# Shaping an antibody Fv against an Anopheles MD-2-related protein

A glutamate on a helix stood out in this site, met by both the heavy and light chains of the starting antibody fragment. Around it lay other acidic side chains, nonpolar helix residues and a loop proline. The target was an MD-2-related lipid-recognition domain-containing protein from Anopheles.

Target sequence: MLPNYSVSSYSAENTFNCTLRSSEEIEGPLKYTATIQRCEMDLSKCEFFNTIETDALCELFSDPTFTARFLNSVSPPLTCPTKPGDYVFLNNKWDLSAVVRLPGSAYRWNIVTTVDQIATGRTVFCSEMMARIVVLRKKSNRIKH

Starting design: VH: QVQLQESGPGLVAPSQSLSITCTVSGFSLTNHLVNWVRQPPGKGLEWLGMIGLLGSAYYNSALKSRLSISKDNSKSQVFLKMNSLHTDDTARYYCARSRYQAIGYWGQGTTLTVSS VL: DIVLTQSPASLSASVGETVTITCRASGNVGKYFAWYQQKQGKSPQLLVYYASNLADGVPSRFSGSGSGTQYSLKINSLQPEDFGSYYCQHYKNNSHTFGGGTKLEIK

Modelled complex:
């Protein structure tokens, strides 16, 4: 992870809703990789910005600080091994400023996330997310993202 | 290339405190966990604890009251502190990075002797 | 706290033999289980993780097995470089415990 910087007085709460379905048991250990690209607002050009990776994803599933910050709504809980079933995220909070500093509102950010099963090399999860970071001023703004 | 190197005082008197520094290179402390393990002369391995990615520390329950593990991500350093030393604490002390949830990369270790 | 009972404490064998080292956990640790080799004067090295997966570079003559409370490390066709000490370990719930070790000596 990058050094921790926070703009707590201007941070907007980022939430998402998602259902992840697995038809099979996914055994650890698991590697998490997030590849971040900086894109022009019209998406005409995207360039590599950073990669965040760890082979400690299964340890994070058991870390109370991590689960409170990033897996705060998922039901049932994510574990290693991950049992088959539907994992529902409902208004799950995710503060990107806690893990990476993404400069300004001038760009869109493309984030490709993979989870790989280390023993087999098999990718068991892949997603692509496009995000834009805005700063909300509490007294004069009501914009949420 | 992953490297870990322990640095400690070598010799300490009973009842005093130990401080050992682990300096790492080839990886970031924000991405990987680091463990502390000791081995008394001629004896087996004993896990002391580890420091997590977000700064949570985990300890061997039998030693928890005497241990403190912390890190400085910007300096690539992990710290082990142990209070109220006994002669039984004489051992080689390793720092070691997790791999596959197990302990995959080991330093050379540093010897601590607790003696009057 | 989960205790690991590793056996035997020492073992003598000849090059070419097959040996098995066992470890029993006092509670269910599932597949959160590893094996280590330590040659005299050296740091430990990971052999097996997640009960049965070989770490990178470990020869296929090593194999780990077990789940729940019973675990084994098997070494087929011993080579001269295999003599040394072996340790089992569980790492369930971000807590680690080592077994007492097995010293494998040349007969």
């Amino acid at each position: 992870m990058l050094p921790n910087y926070s703009v707590s007085s201007y941070s907007a709460e980022n939430t998402f809703n998602c259902t992840l379905r697995s038809s099979e048991e996914i055994e650890g250990p698991l590697k998490y990789t997030a590849t971040i690209q900086r894109c022009e607002m019209d998406l005409s050009k995207c360039e590599f910005f950073n990669t965040i990776e760890t082979d400690a994803l299964c340890e994070l599933f058991s870390d109370p600080t991590f689960t409170a910050r990033f897996l705060n709504s998922v039901s049932p809980p994510l574990t290693c091994p991950t049992k088959p079933g539907d994992y529902v995220f409902l208004n799950n909070k995710w503060d990107l400023s806690a893990v990476v500093r993404l400069p300004g509102s001038a760009y869109r950010w493309n984030i490709v996330t993979t989870v790989d099963q280390i023993a087999t090399g098999r990718t068991v999860f892949c997603s692509e997310m496009m995000a834009r970071i805005v700063v909300l001023r509490k007294k004069s703004n009501r914009i949420k993202h | 290339q992953v490297q870990l190197q322990e640095s400690g005082p070598g010799l300490v008197a009973p009842s005093q405190s130990l401080s050992i520094t682990c300096t790492v290179s080839g990886f970031s402390l924000t991405n990987h966990l680091v463990n502390w393990v000791r081995q008394p002369p001629g004896k087996g391995l004993e896990w002391l604890g580890m420091i997590g990615l977000l700064g949570s520390a985990y300890y061997n329950s039998a030693l928890k009251s005497r241990l403190s593990i912390s890190k400085d991500n910007s300096k690539s350093q992990v710290f082990l502190k142990m209070n109220s030393l006994h002669t039984d604490d004489t051992a080689r002390y390793y720092c070691a990075r997790s791999r596959y949830q197990a302990i995959g990369y080991w330093g050379q270790g540093t010897t601590l002797t607790v003696s009057s | 706290d989960i205790v690991l009972t590793q056996s035997p404490a020492s073992l003598s064998a000849s090059v070419g033999e097959t040996v098995t080292i066992t470890c029993r956990a006092s509670g269910n640790v599932g597949k959160y289980f590893a094996w280590y080799q330590q040659k005299q004067g050296k740091s430990p090295q990971l052999l097996v993780y997640y009960a049965s997966n070989l770490a990178d570079g470990v020869p296929s003559r090593f194999s780990g097995s077990g789940s729940g409370t019973q675990y084994s490390l098997k070494i087929n066709s011993l080579q001269p470089e295999d003599f040394g000490s072996y340790y089992c370990q569980h790492y369930k719930n971000n807590s680690h415990t080592f077994g007492g070790g097995t010293k494998l000596e040349i007969k």

Nothing was measured in a lab: the structures were computed, and so was the verdict on every swap. The prefixes H: and L: mark the binder's heavy and light chains, target residues have no prefix, and numbering is sequential along each chain.

In the starting model, that glutamate, E59, touched H:L33, H:Q101 and L:N94. H:L53 and H:L54 covered T54, L60, T65 and F66, while H:Y100, H:Q101, L:Y49 and L:Y50 gathered around P29. Each step modified the best design so far, called the working design.

## Step 1: H:L33A/H:Y100F/L:Y49T

The predicted effect of H:L33A/H:Y100F/L:Y49T on binding was negative. Originally, H:L33 had rested against E59, H:Y100 against P29 and I118, and the framework residue L:Y49 against P29. The variant could not be placed reliably on the target. Shrinking two side chains may have cost packing, but no single swap could be blamed, and the starting design stayed.

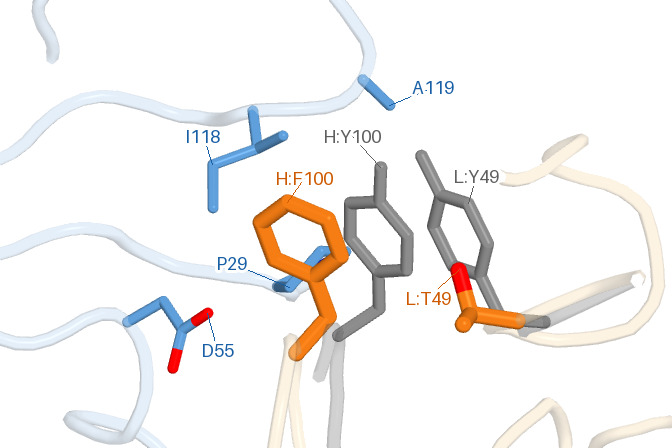
H:Y100F and L:Y49T are shown with old side chains in gray, new ones in orange, and target residues P29, D55, I118 and A119 in blue. Only one of the repeated predictions is pictured each time, with dashes for its possible hydrogen bonds; the text counts only contacts that most of the models share.

## Step 2: H:L33F

Against the target, the H:L33F variant was predicted to perform far better than the working design. Leucine at this CDR-H1 position had reached only E59, whereas phenylalanine also lay against A56 and L60. The broad ring probably covered nonpolar surface that leucine had left open. The swap was carried forward.

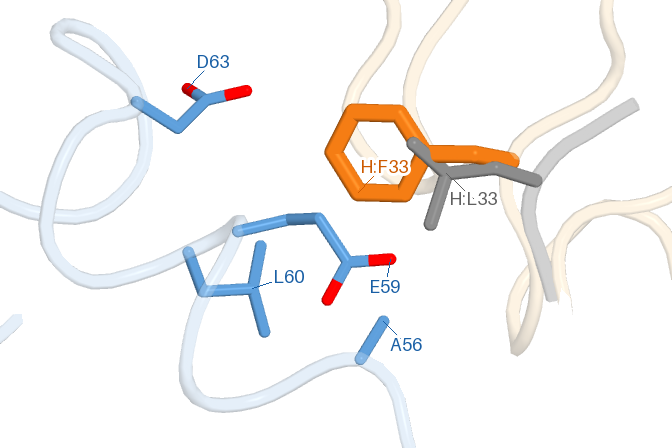
H:L33F is shown with target residues A56, E59, L60 and D63.

## Step 3: H:Y100S

H:Y100S was computed to be unfavorable for binding. In the working design, this CDR-H3 tyrosine leaned on I118. Serine gave up that contact, touched P29 and made a hydrogen bond from its backbone to D55. With both losses and gains, the contacts offered no clear explanation. Tyrosine was retained.

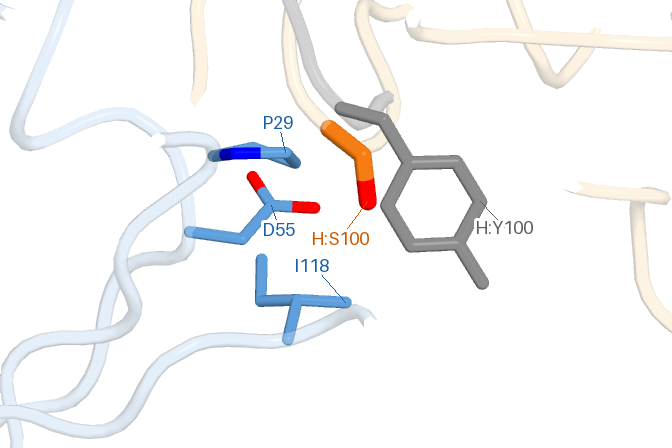
H:Y100S appears beside target residues P29, D55 and I118.

## Step 4: H:H32R/H:R99Q/L:Y50S

Taken together, H:H32R/H:R99Q/L:Y50S improved predicted affinity for the target. In CDR-H1, H:H32 had only grazed D55. Arginine formed salt bridges with E53 and D55, hydrogen-bonded to the E53 backbone and lay along T54 and D55. The backbone of H:Y100 also gained a hydrogen bond to D55.

H:Q99 remained as marginal to D55 as the arginine it replaced, and L:S50 in CDR-L2 surrendered most of the tyrosine's contact with E27, G28 and P29. A positive charge between two carboxylates was the likeliest source of the gain, although this step did not isolate it. All three swaps entered the working design.

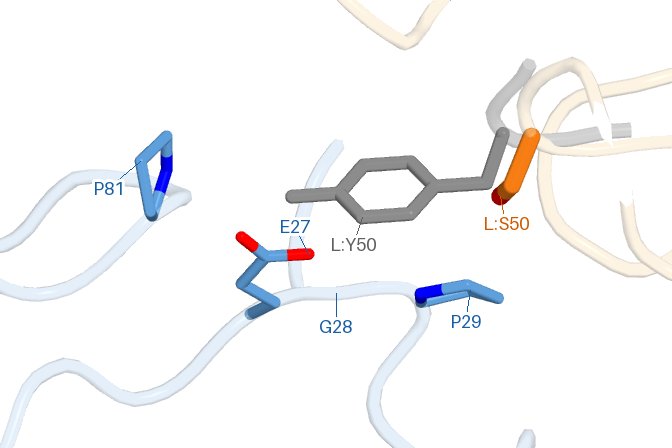
L:Y50S is shown with target residues E27, G28, P29 and P81.

## Step 5: H:Y58R

The modelled effect of H:Y58R on binding was strongly negative. The CDR-H2 tyrosine had hydrogen-bonded to D63, while arginine merely brushed S62 and formed no salt bridge. An opposite charge near an acid was apparently no substitute for a well-placed hydrogen bond, and the swap was dropped.

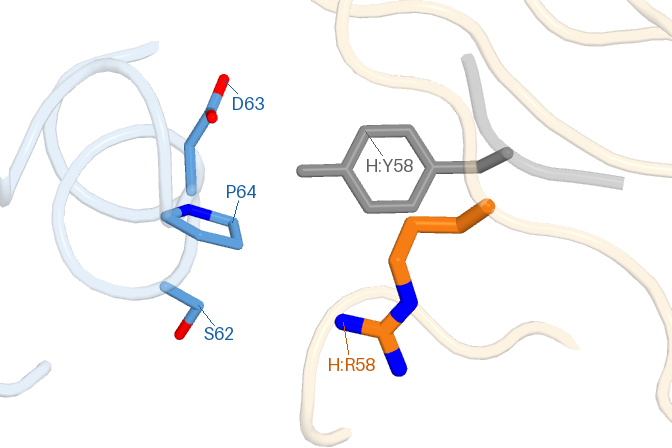
H:Y58R is drawn alongside target residues S62, D63 and P64.

## Step 6: H:R32E

The H:R32E variant was predicted to perform far worse than the working design. Glutamate lost the salt bridges to E53 and D55 and brought a negative charge close to D55. The H:Y100 backbone bond to D55 also disappeared. Lost attraction and added repulsion probably acted together, and arginine stayed.

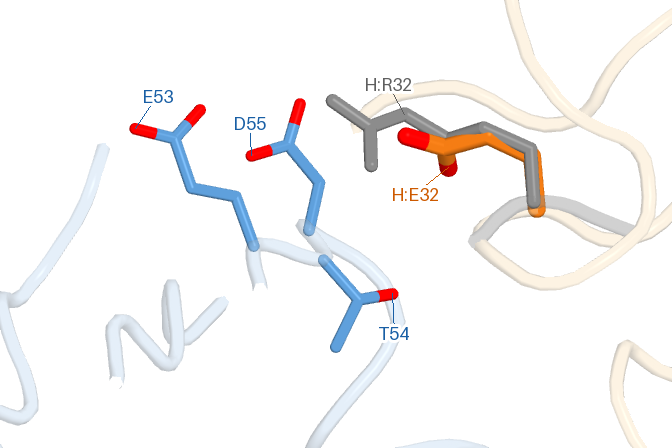
H:R32E is shown with target residues E53, T54 and D55.

## Step 7: H:S98A/H:Y100R/L:S50N

H:S98A/H:Y100R/L:S50N was computed to be highly unfavorable for binding. Yet H:R100 kept the tyrosine's contacts with P29, I118 and D55, and L:N50 settled against P29. In CDR-H3, H:A98 lost only a faint touch on D55. These small differences did not explain so large a drop, and none of the swaps was kept.

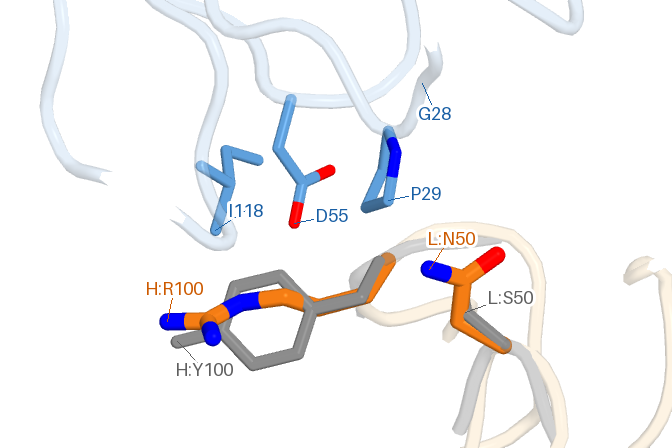
H:Y100R and L:S50N appear with target residues G28, P29, D55 and I118.

## Step 8: H:F33Q

H:F33Q greatly weakened predicted affinity for the target. Glutamine still touched A56 and hydrogen-bonded to E59, but it no longer reached L60. Elsewhere, H:Y100 came off P29 and H:Q101 came off C58. A polar bond seemed unable to replace the ring's packing, so phenylalanine remained.

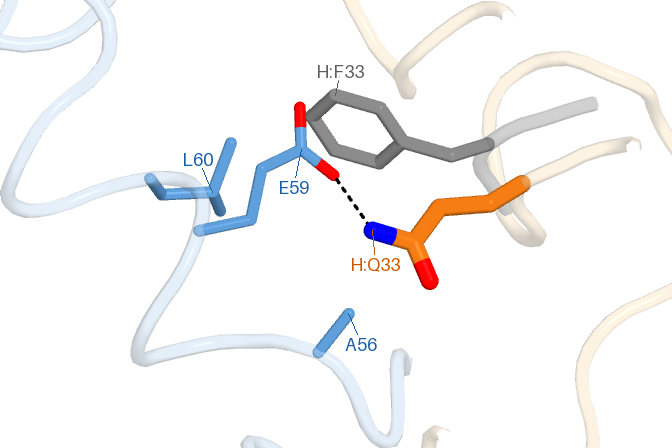
H:F33Q is shown beside target residues A56, E59 and L60.

## Step 9: H:F33Y/H:Y100D/L:Y49Q

The expected effect of H:F33Y/H:Y100D/L:Y49Q on binding was strongly negative. H:Y33 kept E59 and hydrogen-bonded to D63 but left A56 and L60. H:D100 lay against G28 and P29 with its charge near E59, and L:Q49 had no lasting contact.

The binder also shifted, gaining contacts through H:Y58 and H:Q101 while losing the hydrogen bonds from H:N31 to T54 and from H:R32 to the E53 backbone. Repulsion and lost packing could both have contributed. The working design was unchanged.

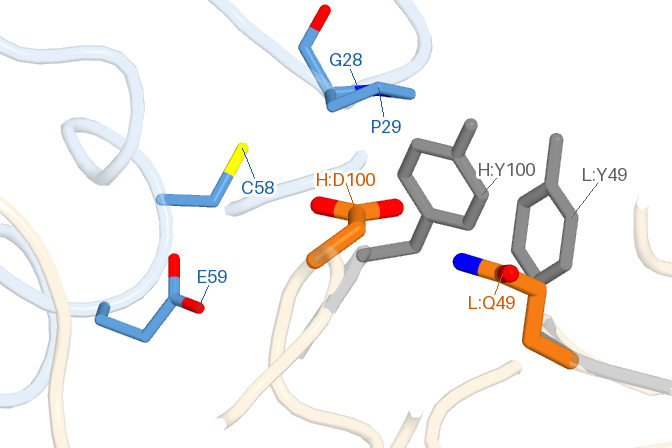
H:Y100D and L:Y49Q are shown with target residues G28, P29, C58 and E59, with the old binder laid onto the new pose.

## Step 10: L:N94Y

Against the target, the L:N94Y variant was modelled as far worse than the working design. The CDR-L3 asparagine had nestled against E59 and hydrogen-bonded to its backbone. With tyrosine, no trustworthy arrangement of the complex emerged. The ring may have been too bulky for this close polar contact, and asparagine was kept.

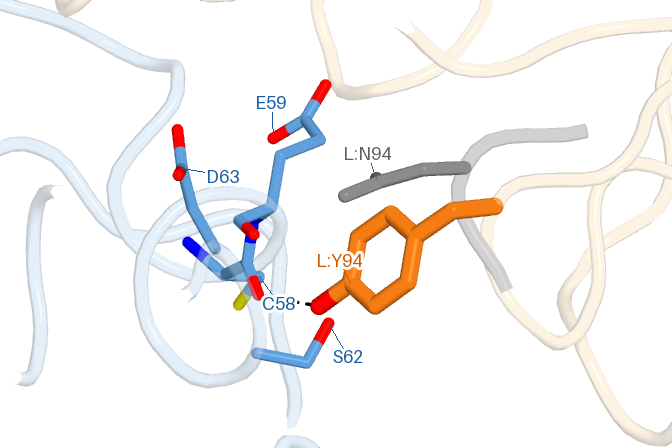
L:N94Y is drawn with target residues C58, E59, S62 and D63.

## Step 11: H:F33L/H:L53S/L:N53S

H:F33L/H:L53S/L:N53S was predicted to be very unfavorable for binding. H:L33 lost the ring's contact with L60, and H:S53 in CDR-H2 gave up the leucine's packing against T54 and L60. The light-chain residue only skimmed A119 before and after.

The binder moved, breaking hydrogen bonds made by H:N31, H:R32 and H:S56. Uncovering L60 was a plausible cause, though the swaps' shares could not be separated. All were discarded.

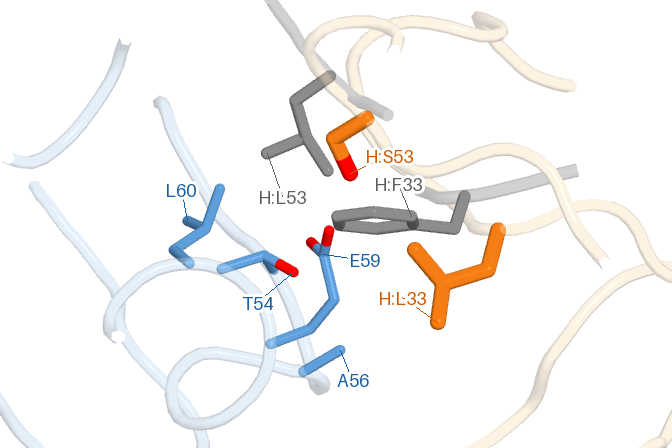
H:F33L and H:L53S appear with target residues T54, A56, E59 and L60.

## Step 12: H:L54M/L:Y49K/L:S50T

The combination H:L54M/L:Y49K/L:S50T sharply weakened computed affinity. In the working design, H:L54 of CDR-H2 sat against T65, F66 and F70, L:Y49 rested on P29, and L:S50 grazed G28 and P29. The variant gave no dependable model of the complex, so the cause remained unclear. The working design stood.

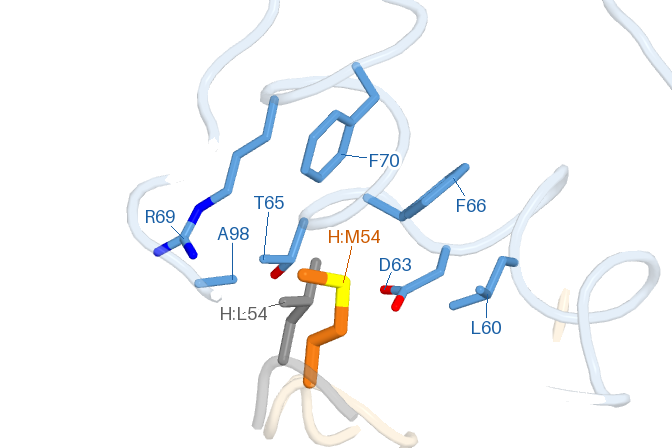
H:L54M is shown among target residues including L60, T65, F66 and F70.

## Step 13: H:R32Q/H:L53M/L:S50R

The predicted effect of H:R32Q/H:L53M/L:S50R on binding was negative. H:Q32 hydrogen-bonded to D55 but could not form the arginine's salt bridges, and the H:Y100 backbone bond to D55 vanished. H:M53 preserved the packing against T54 and L60, while L:R50 gained a salt bridge to E27. The new ion pair apparently did not offset the losses around E53 and D55, and the set was dropped.

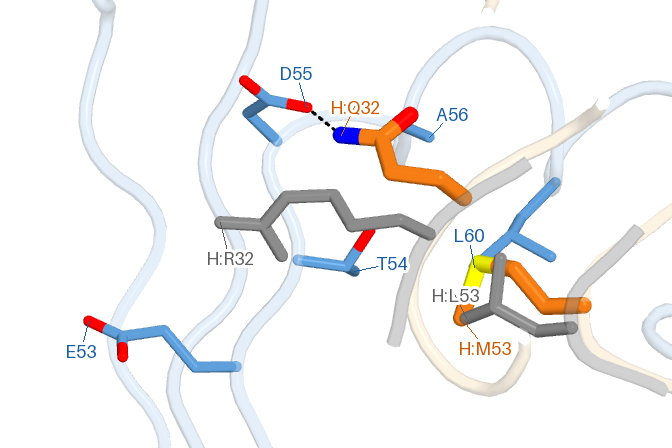
H:R32Q and H:L53M are drawn with target residues E53, T54, D55, A56 and L60.

## Step 14: H:S56A

The H:S56A variant was predicted to perform about on par with the working design. The CDR-H2 serine had hydrogen-bonded to D63 and T65, which alanine hardly reached. Those bonds seemed to add little, as can happen when water satisfies the same groups equally well. With no clear gain, serine stayed.

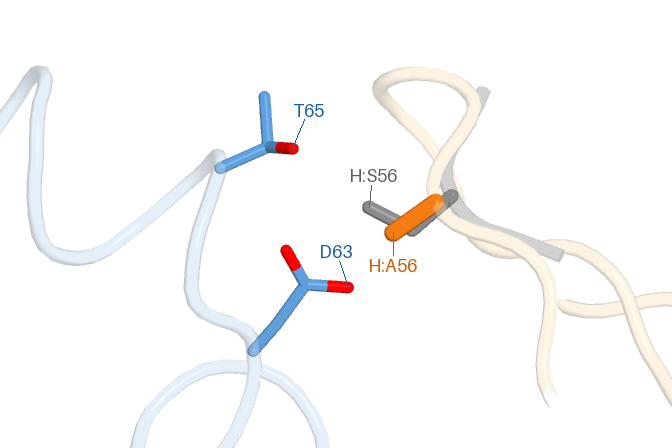
H:S56A is shown beside target residues D63 and T65.

## Step 15: H:Y100S

H:Y100S was computed to be favorable for binding this time. Serine kept the P29 contact and the backbone hydrogen bond to D55, and let go of I118. Those contacts alone did not explain the gain.

The same swap had fared worse in step 3, before H:H32R/H:R99Q/L:Y50S was present, so its value depended on one or more of those changes. It joined the working design.

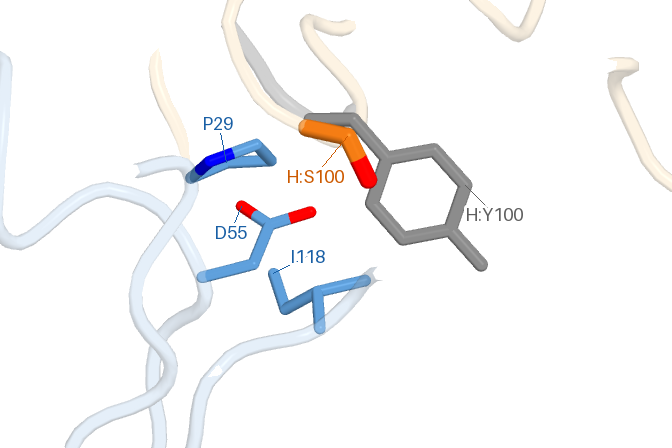
H:Y100S is drawn with target residues P29, D55 and I118.

## Step 16: H:F33L

On its own, H:F33L weakened predicted affinity for the target. Leucine touched A56 and E59 but fell short of L60. H:L53 and H:L54 picked up contacts, including one from H:L54 to L60. However, the hydrogen bonds from H:S56 to T65 and from H:Y58 to D63 were lost, as was the contact between H:S100 and P29. This supported the reading that the ring's reach mattered, and phenylalanine was kept.

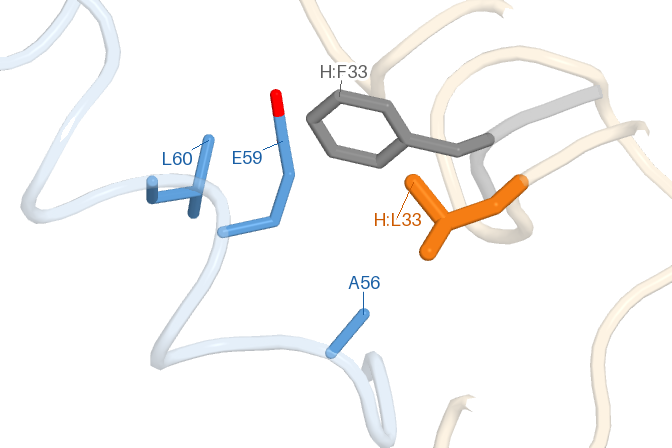
H:F33L appears with target residues A56, E59 and L60.

## The final design and what the target wants

The best design came from step 15 and carried H:H32R/H:L33F/H:R99Q/H:Y100S/L:Y50S. It was predicted to bind far better than the start, with a confidently modelled interface.

Final design: VH: QVQLQESGPGLVAPSQSLSITCTVSGFSLTNRFVNWVRQPPGKGLEWLGMIGLLGSAYYNSALKSRLSISKDNSKSQVFLKMNSLHTDDTARYYCARSQSQAIGYWGQGTTLTVSS VL: DIVLTQSPASLSASVGETVTITCRASGNVGKYFAWYQQKQGKSPQLLVYSASNLADGVPSRFSGSGSGTQYSLKINSLQPEDFGSYYCQHYKNNSHTFGGGTKLEIK

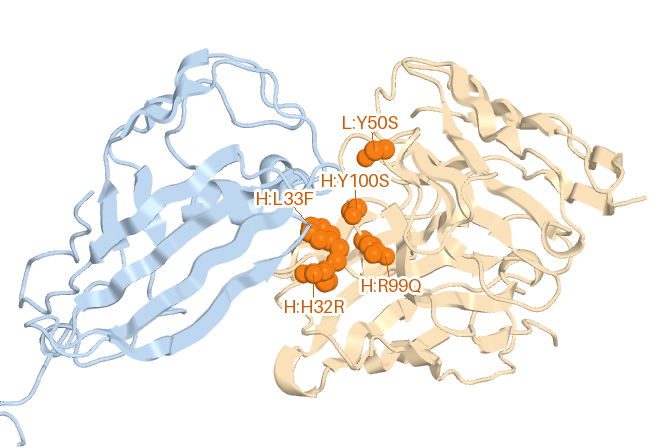
The whole final complex is shown with the target in pale blue, the binder in pale orange, and side chains that differ from the start as orange spheres.

The predictions most clearly favored two neighbors in CDR-H1: a positively charged arginine at H:32, pairing with E53 and D55, and a nonpolar phenylalanine ring at H:33, spanning A56, E59 and L60. They also favored keeping the hydrogen bonds from H:Y58 to D63 and from L:N94 to the E59 backbone.

Nonpolar packing by H:L53, H:L54 and L:Y49 remained in the best design, although these positions were only ever changed alongside others. H:N31, H:Q101 and L:Y32 also met the target but were never varied. H:56 tolerated alanine, and a small serine was preferred at H:100 only once H:H32R/H:R99Q/L:Y50S was in place.

The predictions argued against an acid at H:32, a smaller or polar side chain at H:33, and a bulky ring at L:94. Acidic as the site was, they also gave no support to adding positive charge freely: arginine was favored at H:32, where it reached the carboxylates, and strongly disfavored at H:58, where it did not.